Researcher: The target is coenzyme PQQ synthesis protein D (PqqD) from Actinomycetes.

Target sequence: METFLRSELELAVTEYGAVLLDLRDGQYWQLSRTAARVVQALRDGRGRDGAVADLTSHFDVAVERARQDVDTLLDELRSAGLAVR

Starting minibinder: MSEIEASKNGFYSIIRGRMPPDVVELLKKILKEGEEEKIRSLEELAASGLLPEPVAIKIFASALENAPDLTPEQRERLERLIREAEEKERRR

Folding the sequences together gives this model.
């Protein structure tokens, strides 16, 4: 099943990455540029495969490496409570 | 120009923070205001230094994206707020 970002988070993308903001308790997360692309793919409903596609199209690395990086990041997002599933 | 730099595992980072509750409540009120009043309030909040730069960038960018009918002057004010917050973020 597709991994989804928590729907109540506000997301802003900058030239340095992104920020996720939870206005209910004021918590926020600063994301590097690569994390930002993954988060954007999840927000857009493009899931893991969309995130992999974004990474491979921006720095032309092997798709297997991109898959590993995305899977690791998804696990971190889940552990931080930012992603469902 | 920006290509994402490729690296091995650990290519990403996530840094957590938290705003004080009174700043959160102020933001909630500001975000409900009309466009000119909201921009004026955001300028005042930025000048006060209460808003963490990562949050500031998000709020200002969202205000710019969600308001299709801004005047050129209002757009410039929001763009300036974003630039100033980005500069402060870099110096940290």
């Amino acid at each position: 099943m597709e991994t989804f970002l928590r729907s109540e988070l506000e997301l802003a993308v900058t030239e340095y990455g992104a920020v996720l903001l939870d206005l209910r308790d004021g918590q926020y997360w600063q994301l590097s540029r690569t994390a930002a692309r993954v988060v954007q793919a999840l927000r857009d409903g493009r899931g893991r495969d969309g995130a992999v596609a974004d990474l491979t199209s921006h720095f032309d690395v092997a798709v297997e490496r991109a898959r590993q990086d995305v899977d690791t990041l998804l696990d971190e997002l889940r552990s931080a409570g930012l992603a469902v599933r | 120009m920006s290509e994402i730099e490729a690296s091995k595992n650990g290519f990403y980072s996530i840094i957590r923070g938290r705003m004080p509750p009174d700043v959160v409540e102020l933001l909630k009120k500001i975000l409900k205001e009309g466009e000119e009043e909201k921009i004026r309030s955001l300028e005042e909040l930025a000048a006060s230094g209460l808003l963490p730069e990562p949050v500031a960038i998000k709020i200002f960018a969202s205000a710019l994206e969600n308001a299709p009918d801004l005047t050129p002057e209002q757009r410039e004010r929001l763009e300036r707020l974003i630039r100033e917050a980005e500069e402060k973020e870099r110096r940290r």

Modeller: All structures and binding outcomes here are computed, not measured.

Researcher: Does changing the binder by Y12->F/G17->F leave it binding better or worse?

Modeller: Neither; predicted binding is about equal. Without its hydroxyl, the binder's loop residue 12 trades target T72 for T34, V38, L55 and D69. F17, in the binder's strand, adds contact with target Y28 and Q30. The extra contact brings no evident benefit, so the starting design remains the baseline.

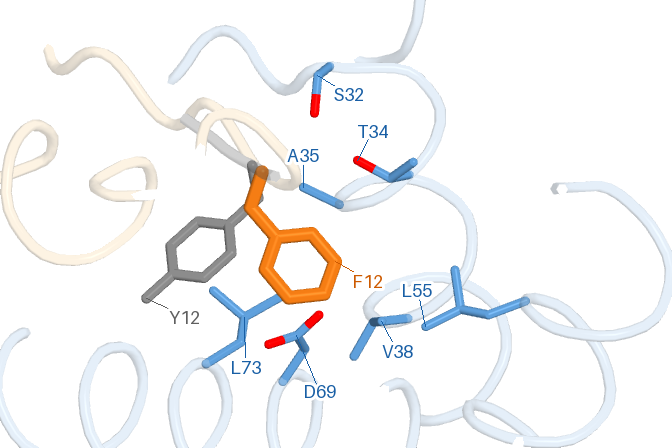
Y12->F near target T34, A35, V38, L55 and L73, with the old side chain gray, the new one orange and target residues blue. In every panel, a dashed line is a polar contact in that particular model; a bond that most other predictions lack is treated as absent in the text.

Researcher: What is the net effect of I15->V/E89->R?

Modeller: No net effect is predicted, and the baseline stands. Strand position 15 holds target Q30 through its backbone, which valine does equally well. In the fourth helix, arginine hydrogen-bonds to Q30 as glutamate did.

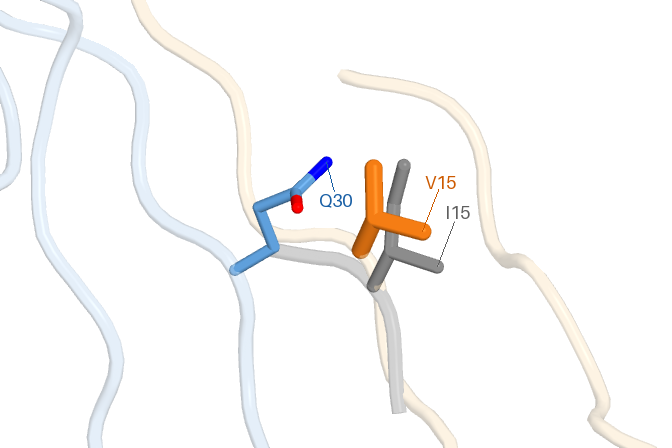
I15->V beside target Q30.

Researcher: Could R18->F/I30->M weaken the interaction?

Modeller: Unlikely; it should strengthen it greatly, and this becomes the baseline. Strand residue 18 gives up a hydrogen bond to the target's D25 backbone but stays against Q27, where a flat ring may fit better. Position 30, in the first helix, has no consistent target contact either way. Binder M19 also gains target L21, but neither change can be credited alone.

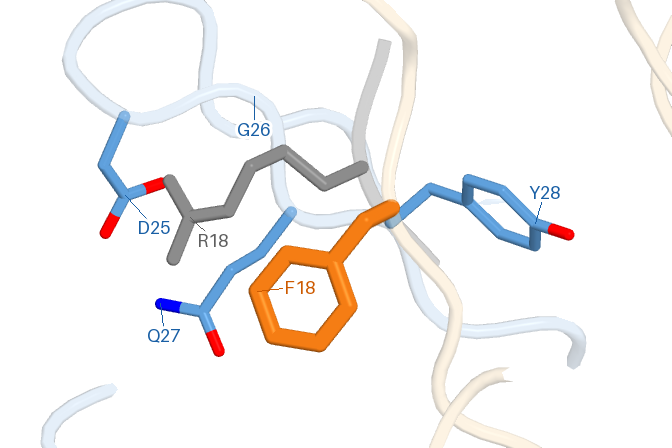
R18->F with target D25, G26, Q27 and Y28.

Researcher: Is V24->S/L27->F likely to gain or lose affinity?

Modeller: It is predicted to lose a great deal, with no reliable bound arrangement. Both original residues, in the first helix, rest against target L23. Serine removes nonpolar surface and phenylalanine adds bulk, either of which could spoil that fit.

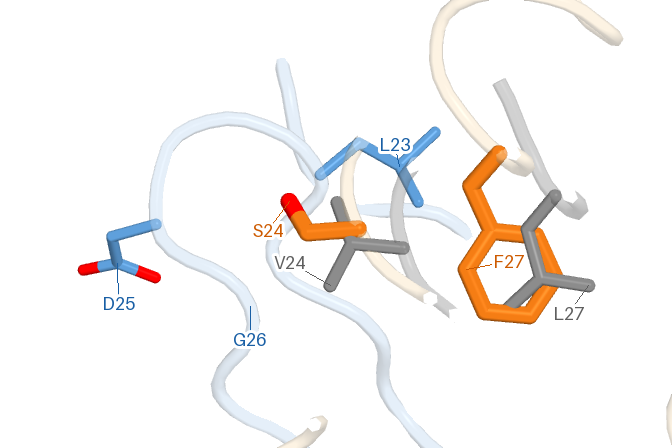
V24->S/L27->F near target L23, D25 and G26.

Researcher: Does S13->K/L51->M bind better or worse than the baseline?

Modeller: Worse, by prediction. Loop residue 13 keeps its backbone hydrogen bonds to target S32, and M51, in another loop, meets target Y28, which leucine only grazed. The contacts don't explain the loss.

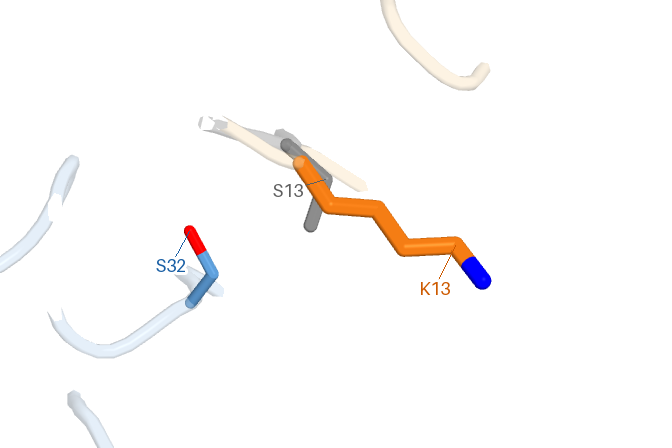
S13->K beside target S32.

Researcher: What does R16->Y/M19->E do overall?

Modeller: The prediction is a large net loss, with no dependable placement. In the binder's strand, R16 lies against target W29 and hydrogen-bonds to Q27, a bond tyrosine may not reproduce. M19, just past the strand, covers target L21, G26 and Y28, a largely nonpolar patch where a charge is probably costly.

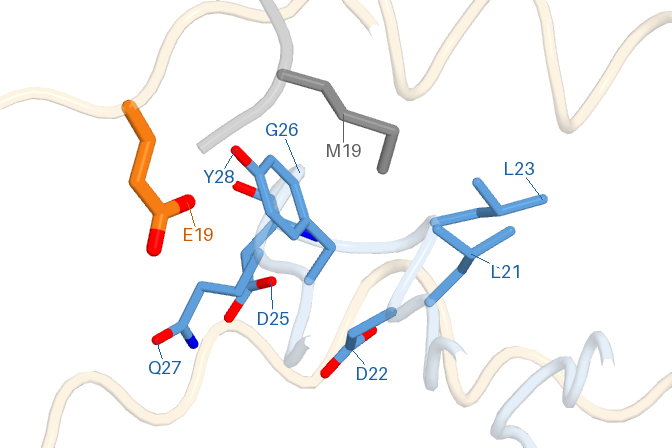
M19->E, laid onto the baseline's pose, near target L21, L23, G26 and Y28.

Researcher: Could G17->R/L27->A weaken binding?

Modeller: Yes, it likely weakens it severely, and no convincing complex emerges. Binder G17 pairs with the target's Y28 backbone, and L27 touches target L23. Phenylalanine was tolerated at 17, so size alone is a poor explanation; the new charge or the shortened residue 27 could be responsible.

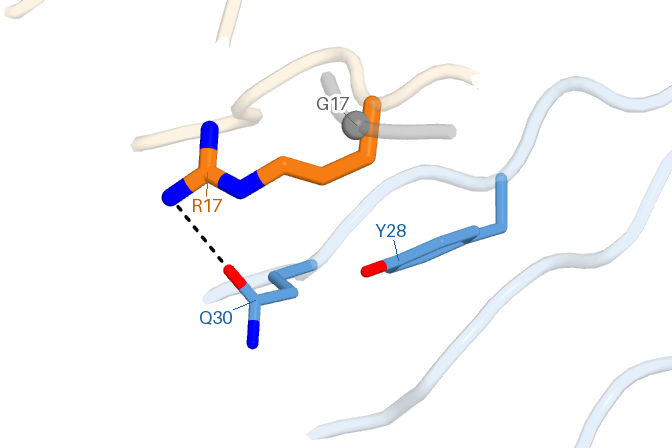
G17->R beside target Y28 and Q30.

Researcher: How do you assess the affinity of Y12->F/I14->L?

Modeller: It is likely to gain, and it becomes the baseline. F12 gives up target E76 and a hydrogen bond to the L73 backbone, but reaches T34, V38, L55 and V70, a mostly nonpolar pocket suited to a plain ring. Strand residue 14 trades target W29 for A35, keeping L31 and L73. Y12->F was neutral alongside G17->F, so its partner may matter.

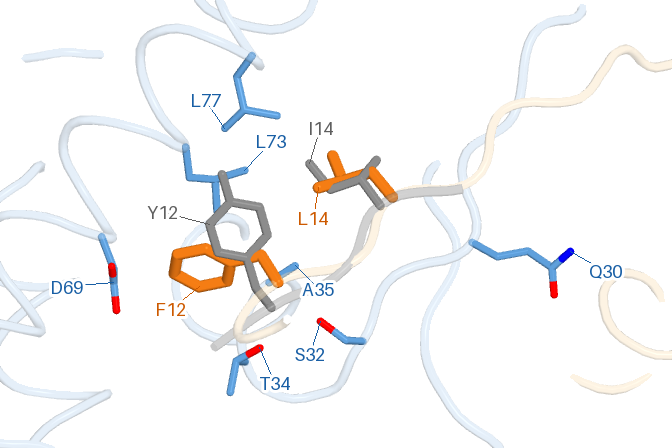
Y12->F/I14->L near target T34, A35, D69, L73 and L77.

Researcher: Is S7->F/A61->G better or worse?

Modeller: Far worse, the prediction says. Loop residue F7 gains target T72, L73 and E76, but in the third helix, residue 61 loses target Y16 and nearly leaves T14. Glycine also tends to destabilize helices, which may outweigh the new contacts.

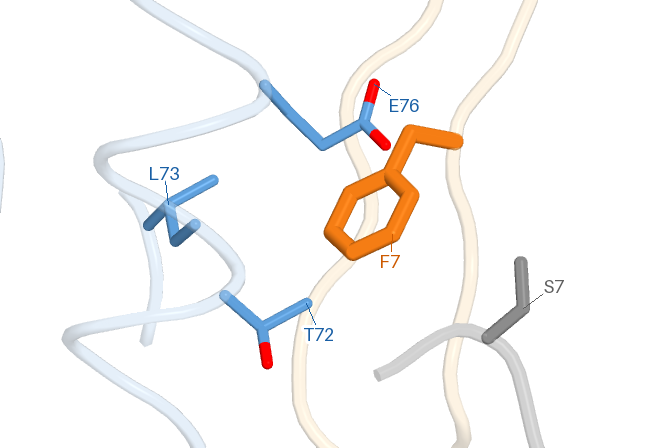
S7->F, with the old binder laid onto the new pose, near target T72, L73 and E76.

Researcher: What is the net effect of I15->T/G17->N?

Modeller: A large predicted loss. Both strand residues keep their backbone bonds, and N17 even touches target Y28 and hydrogen-bonds to Q30, while binder I59 loses target L21. Burying polar groups here may cost more than the new bond returns.

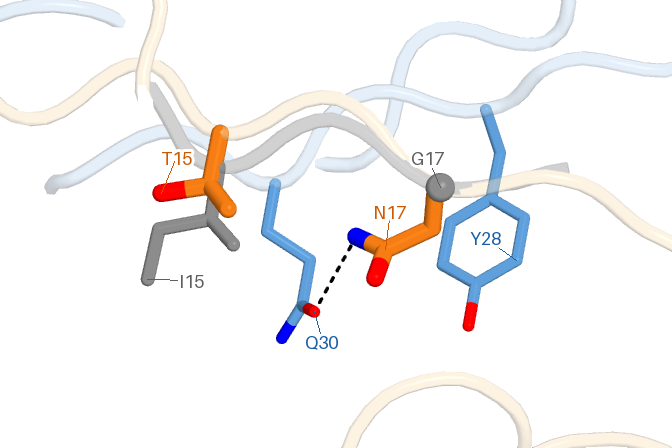
I15->T/G17->N beside target Y28 and Q30.

Researcher: Could F18->L/M19->A weaken the interaction?

Modeller: Yes, it likely weakens it sharply. Binder L18 still meets target Q27 and adds G26. A19 keeps its backbone bond to G26 but cannot reach L21 or Y28. Together with the glutamate variant, this suggests position 19 needs a long nonpolar side chain.

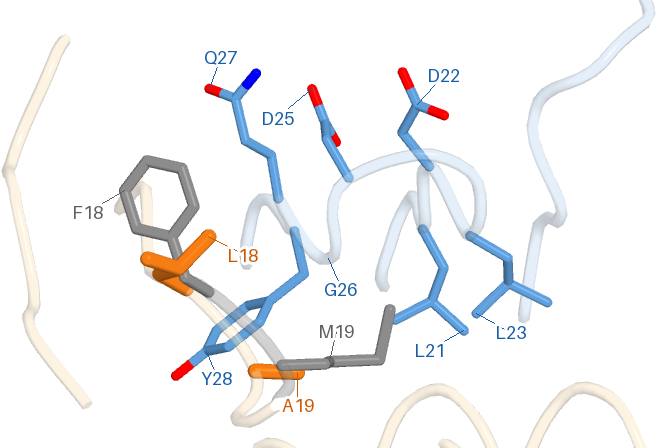
F18->L/M19->A near target L21, G26, Q27 and Y28.

Researcher: Would N9->K/S13->H gain or lose affinity?

Modeller: It is likely to lose. Loop residue 9 goes from brushing target R65 and D69 to no lasting contact, while H13 keeps the bonds to target S32. Both variants that enlarge position 13 fare worse, hinting that a small residue suits it, though neither isolates that change.

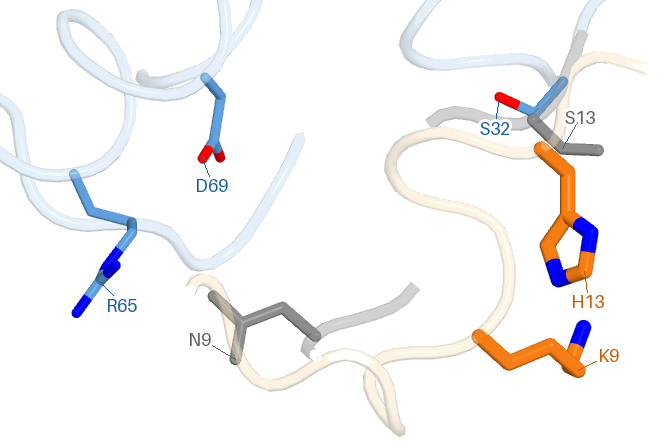
N9->K/S13->H with target S32, R65 and D69.

Researcher: Does V55->E/I59->S leave binding better or worse?

Modeller: Predicted binding is much worse, with no trustworthy docked structure. From the third helix, V55 touches target Y28 and Q30, and I59 touches L21. Polar replacements probably strip the nonpolar cover from this face of the target's sheet.

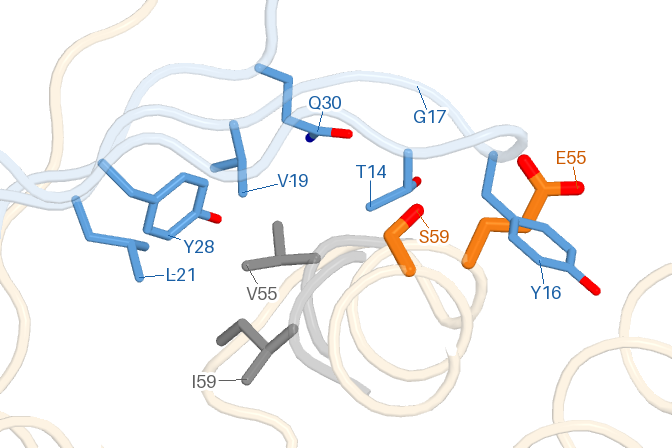
V55->E/I59->S, laid onto the baseline's pose, near target V19, L21, Y28 and Q30.

Researcher: What comes of I15->V/K58->F?

Modeller: A large net loss is predicted. V15 keeps its backbone bond to target Q30 and was tolerated earlier, so suspicion falls on F58 in the third helix. It adds target T14 and Y16 to lysine's G17, A18 and V19, but the ring may be too bulky. Binder L31 also loses target E10.

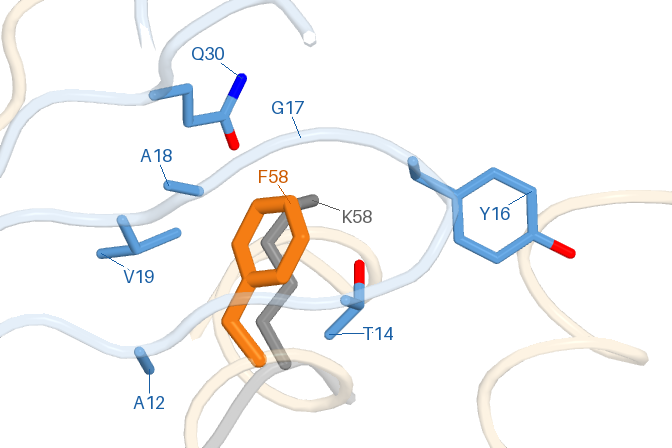
K58->F near target T14, Y16, G17, A18 and V19.

Researcher: Could E3->H/F11->N weaken binding?

Modeller: Yes, it likely does. Position 3, near the binder's N-terminus, makes no regular contact either way. Loop residue N11 keeps the backbone hydrogen bond to target T34 but loses the ring's packing against T34, L55, V61 and D69, the probable cost.

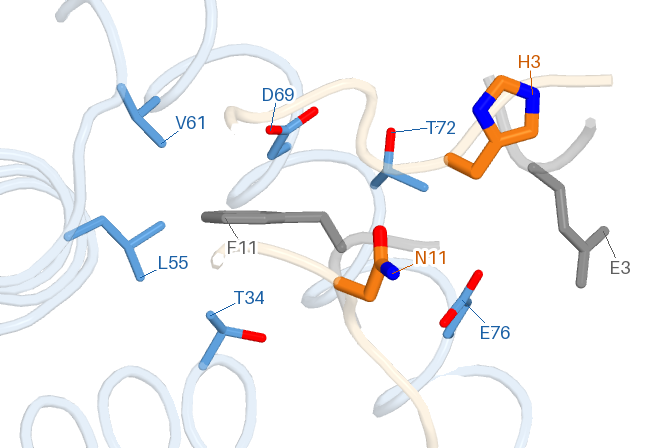
E3->H/F11->N with target T34, L55, V61 and D69.

Researcher: Is A6->I/K58->I likely to gain or lose affinity?

Modeller: Likely to gain, and this is the new baseline. In the opening loop, alanine only skimmed target T72, whereas I6 reaches L73 and E76. I58 keeps target G17, A18 and V19 and adds Y16, a surface that may prefer a compact, uncharged side chain. Some nearby contacts go, including binder I59 with target L21. Either change could supply the gain.

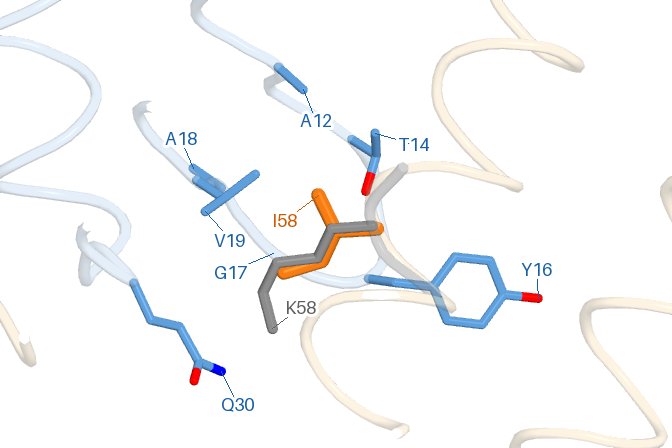
K58->I near target Y16, G17, A18 and V19.

Researcher: Is L31->R/S62->A better or worse?

Modeller: Neither; predicted binding looks about equal, so the baseline stays. In the binder's first helix, R31 replaces packing against target E10 with a salt bridge, perhaps an even exchange. In the third, residue 62 remains at the fringe of target A12 and T14.

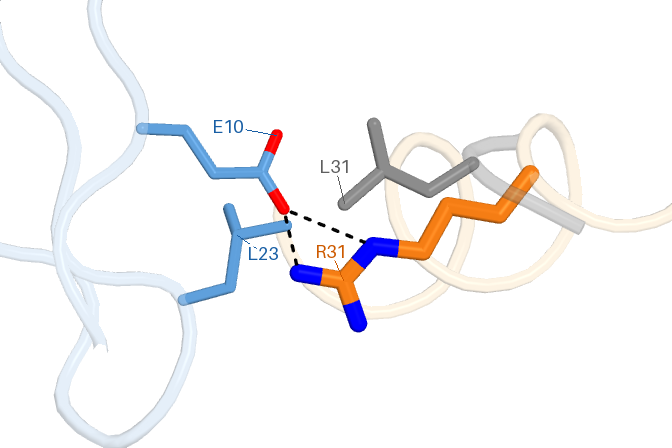
L31->R with target E10 and L23.

Researcher: What is the net effect of L27->A/I58->L?

Modeller: A large predicted loss. Binder A27 still touches target L23, and L58 adds T14, but binder I57 and I82 both lose target Y16. Leucine's different branching may shift the helices. However, every variant replacing L27 fares far worse, so that change is also suspect.

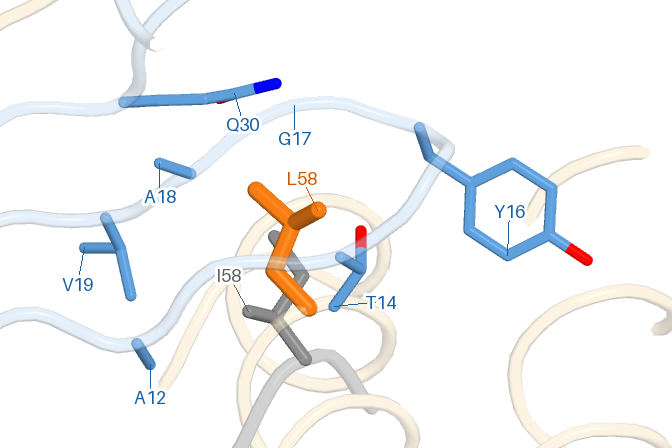
I58->L near target T14, Y16, G17, A18 and V19.

Researcher: Could L14->I/F18->R weaken the interaction?

Modeller: Yes, it likely weakens it. Both strand positions revert to their starting residues. I14 regains target W29 but loses A35 and L73, while R18 recovers its bond to the target's D25 backbone. This supports keeping L14 and F18, without separating their effects.

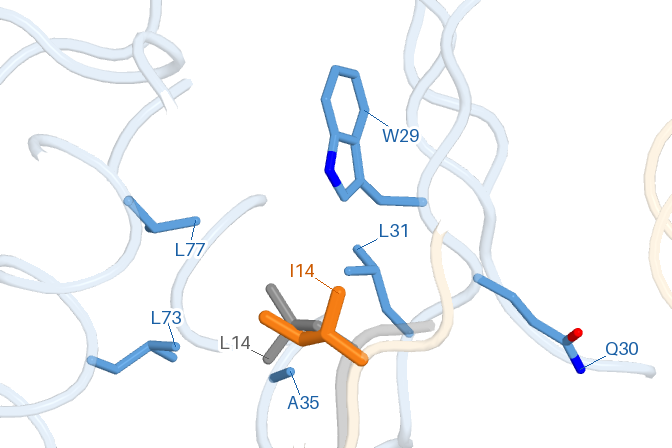
L14->I near target W29, L31, A35 and L73.

Researcher: Which design is best overall?

Modeller: The one carrying A6->I/Y12->F/I14->L/R18->F/I30->M/K58->I. It has a confidently modelled interface and is predicted to bind far better than the start.

Final sequence: MSEIEISKNGFFSLIRGFMPPDVVELLKKMLKEGEEEKIRSLEELAASGLLPEPVAIIIFASALENAPDLTPEQRERLERLIREAEEKERRR

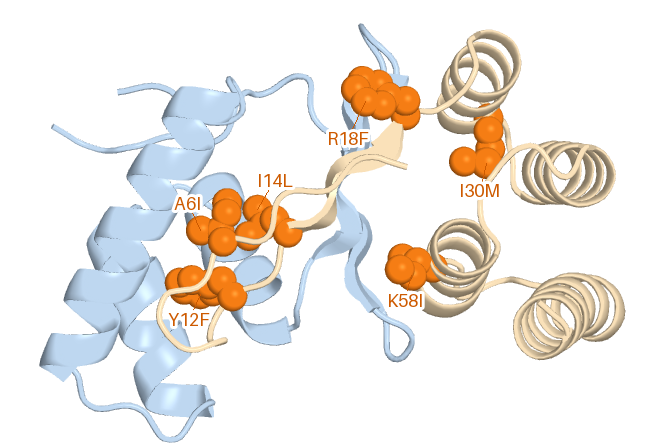
The final complex, with the target pale blue, the binder pale orange and side chains that differ from the start as orange spheres.

Researcher: What does this target want from a binder?

Modeller: The predictions favor a strand whose backbone, through binder positions 13, 15, 17 and 19, pairs with target S32, Q30, Y28 and G26. At one end, they favor phenylalanines at 11 and 12, leucine at 14 and isoleucine at 6, covering the target's helical surface around T34, A35, L55 and L73. At the other, they favor F18 against target Q27 and a long nonpolar residue at 19 over L21 and Y28.

From the binder's helices, they favor V24 and L27 against target L23, nonpolar residues at 55 and 59, isoleucine at 58 over target Y16 to V19, and alanine at 61.

They argue against polar residues at 11, 19, 55 and 59, polar or charged ones at 15 and 17, larger ones at 13, resizing 27, a ring at 58 and glycine at 61. Since the changes come in pairs, these preferences are inferences, and added contacts or hydrogen bonds alone do not assure better predicted binding.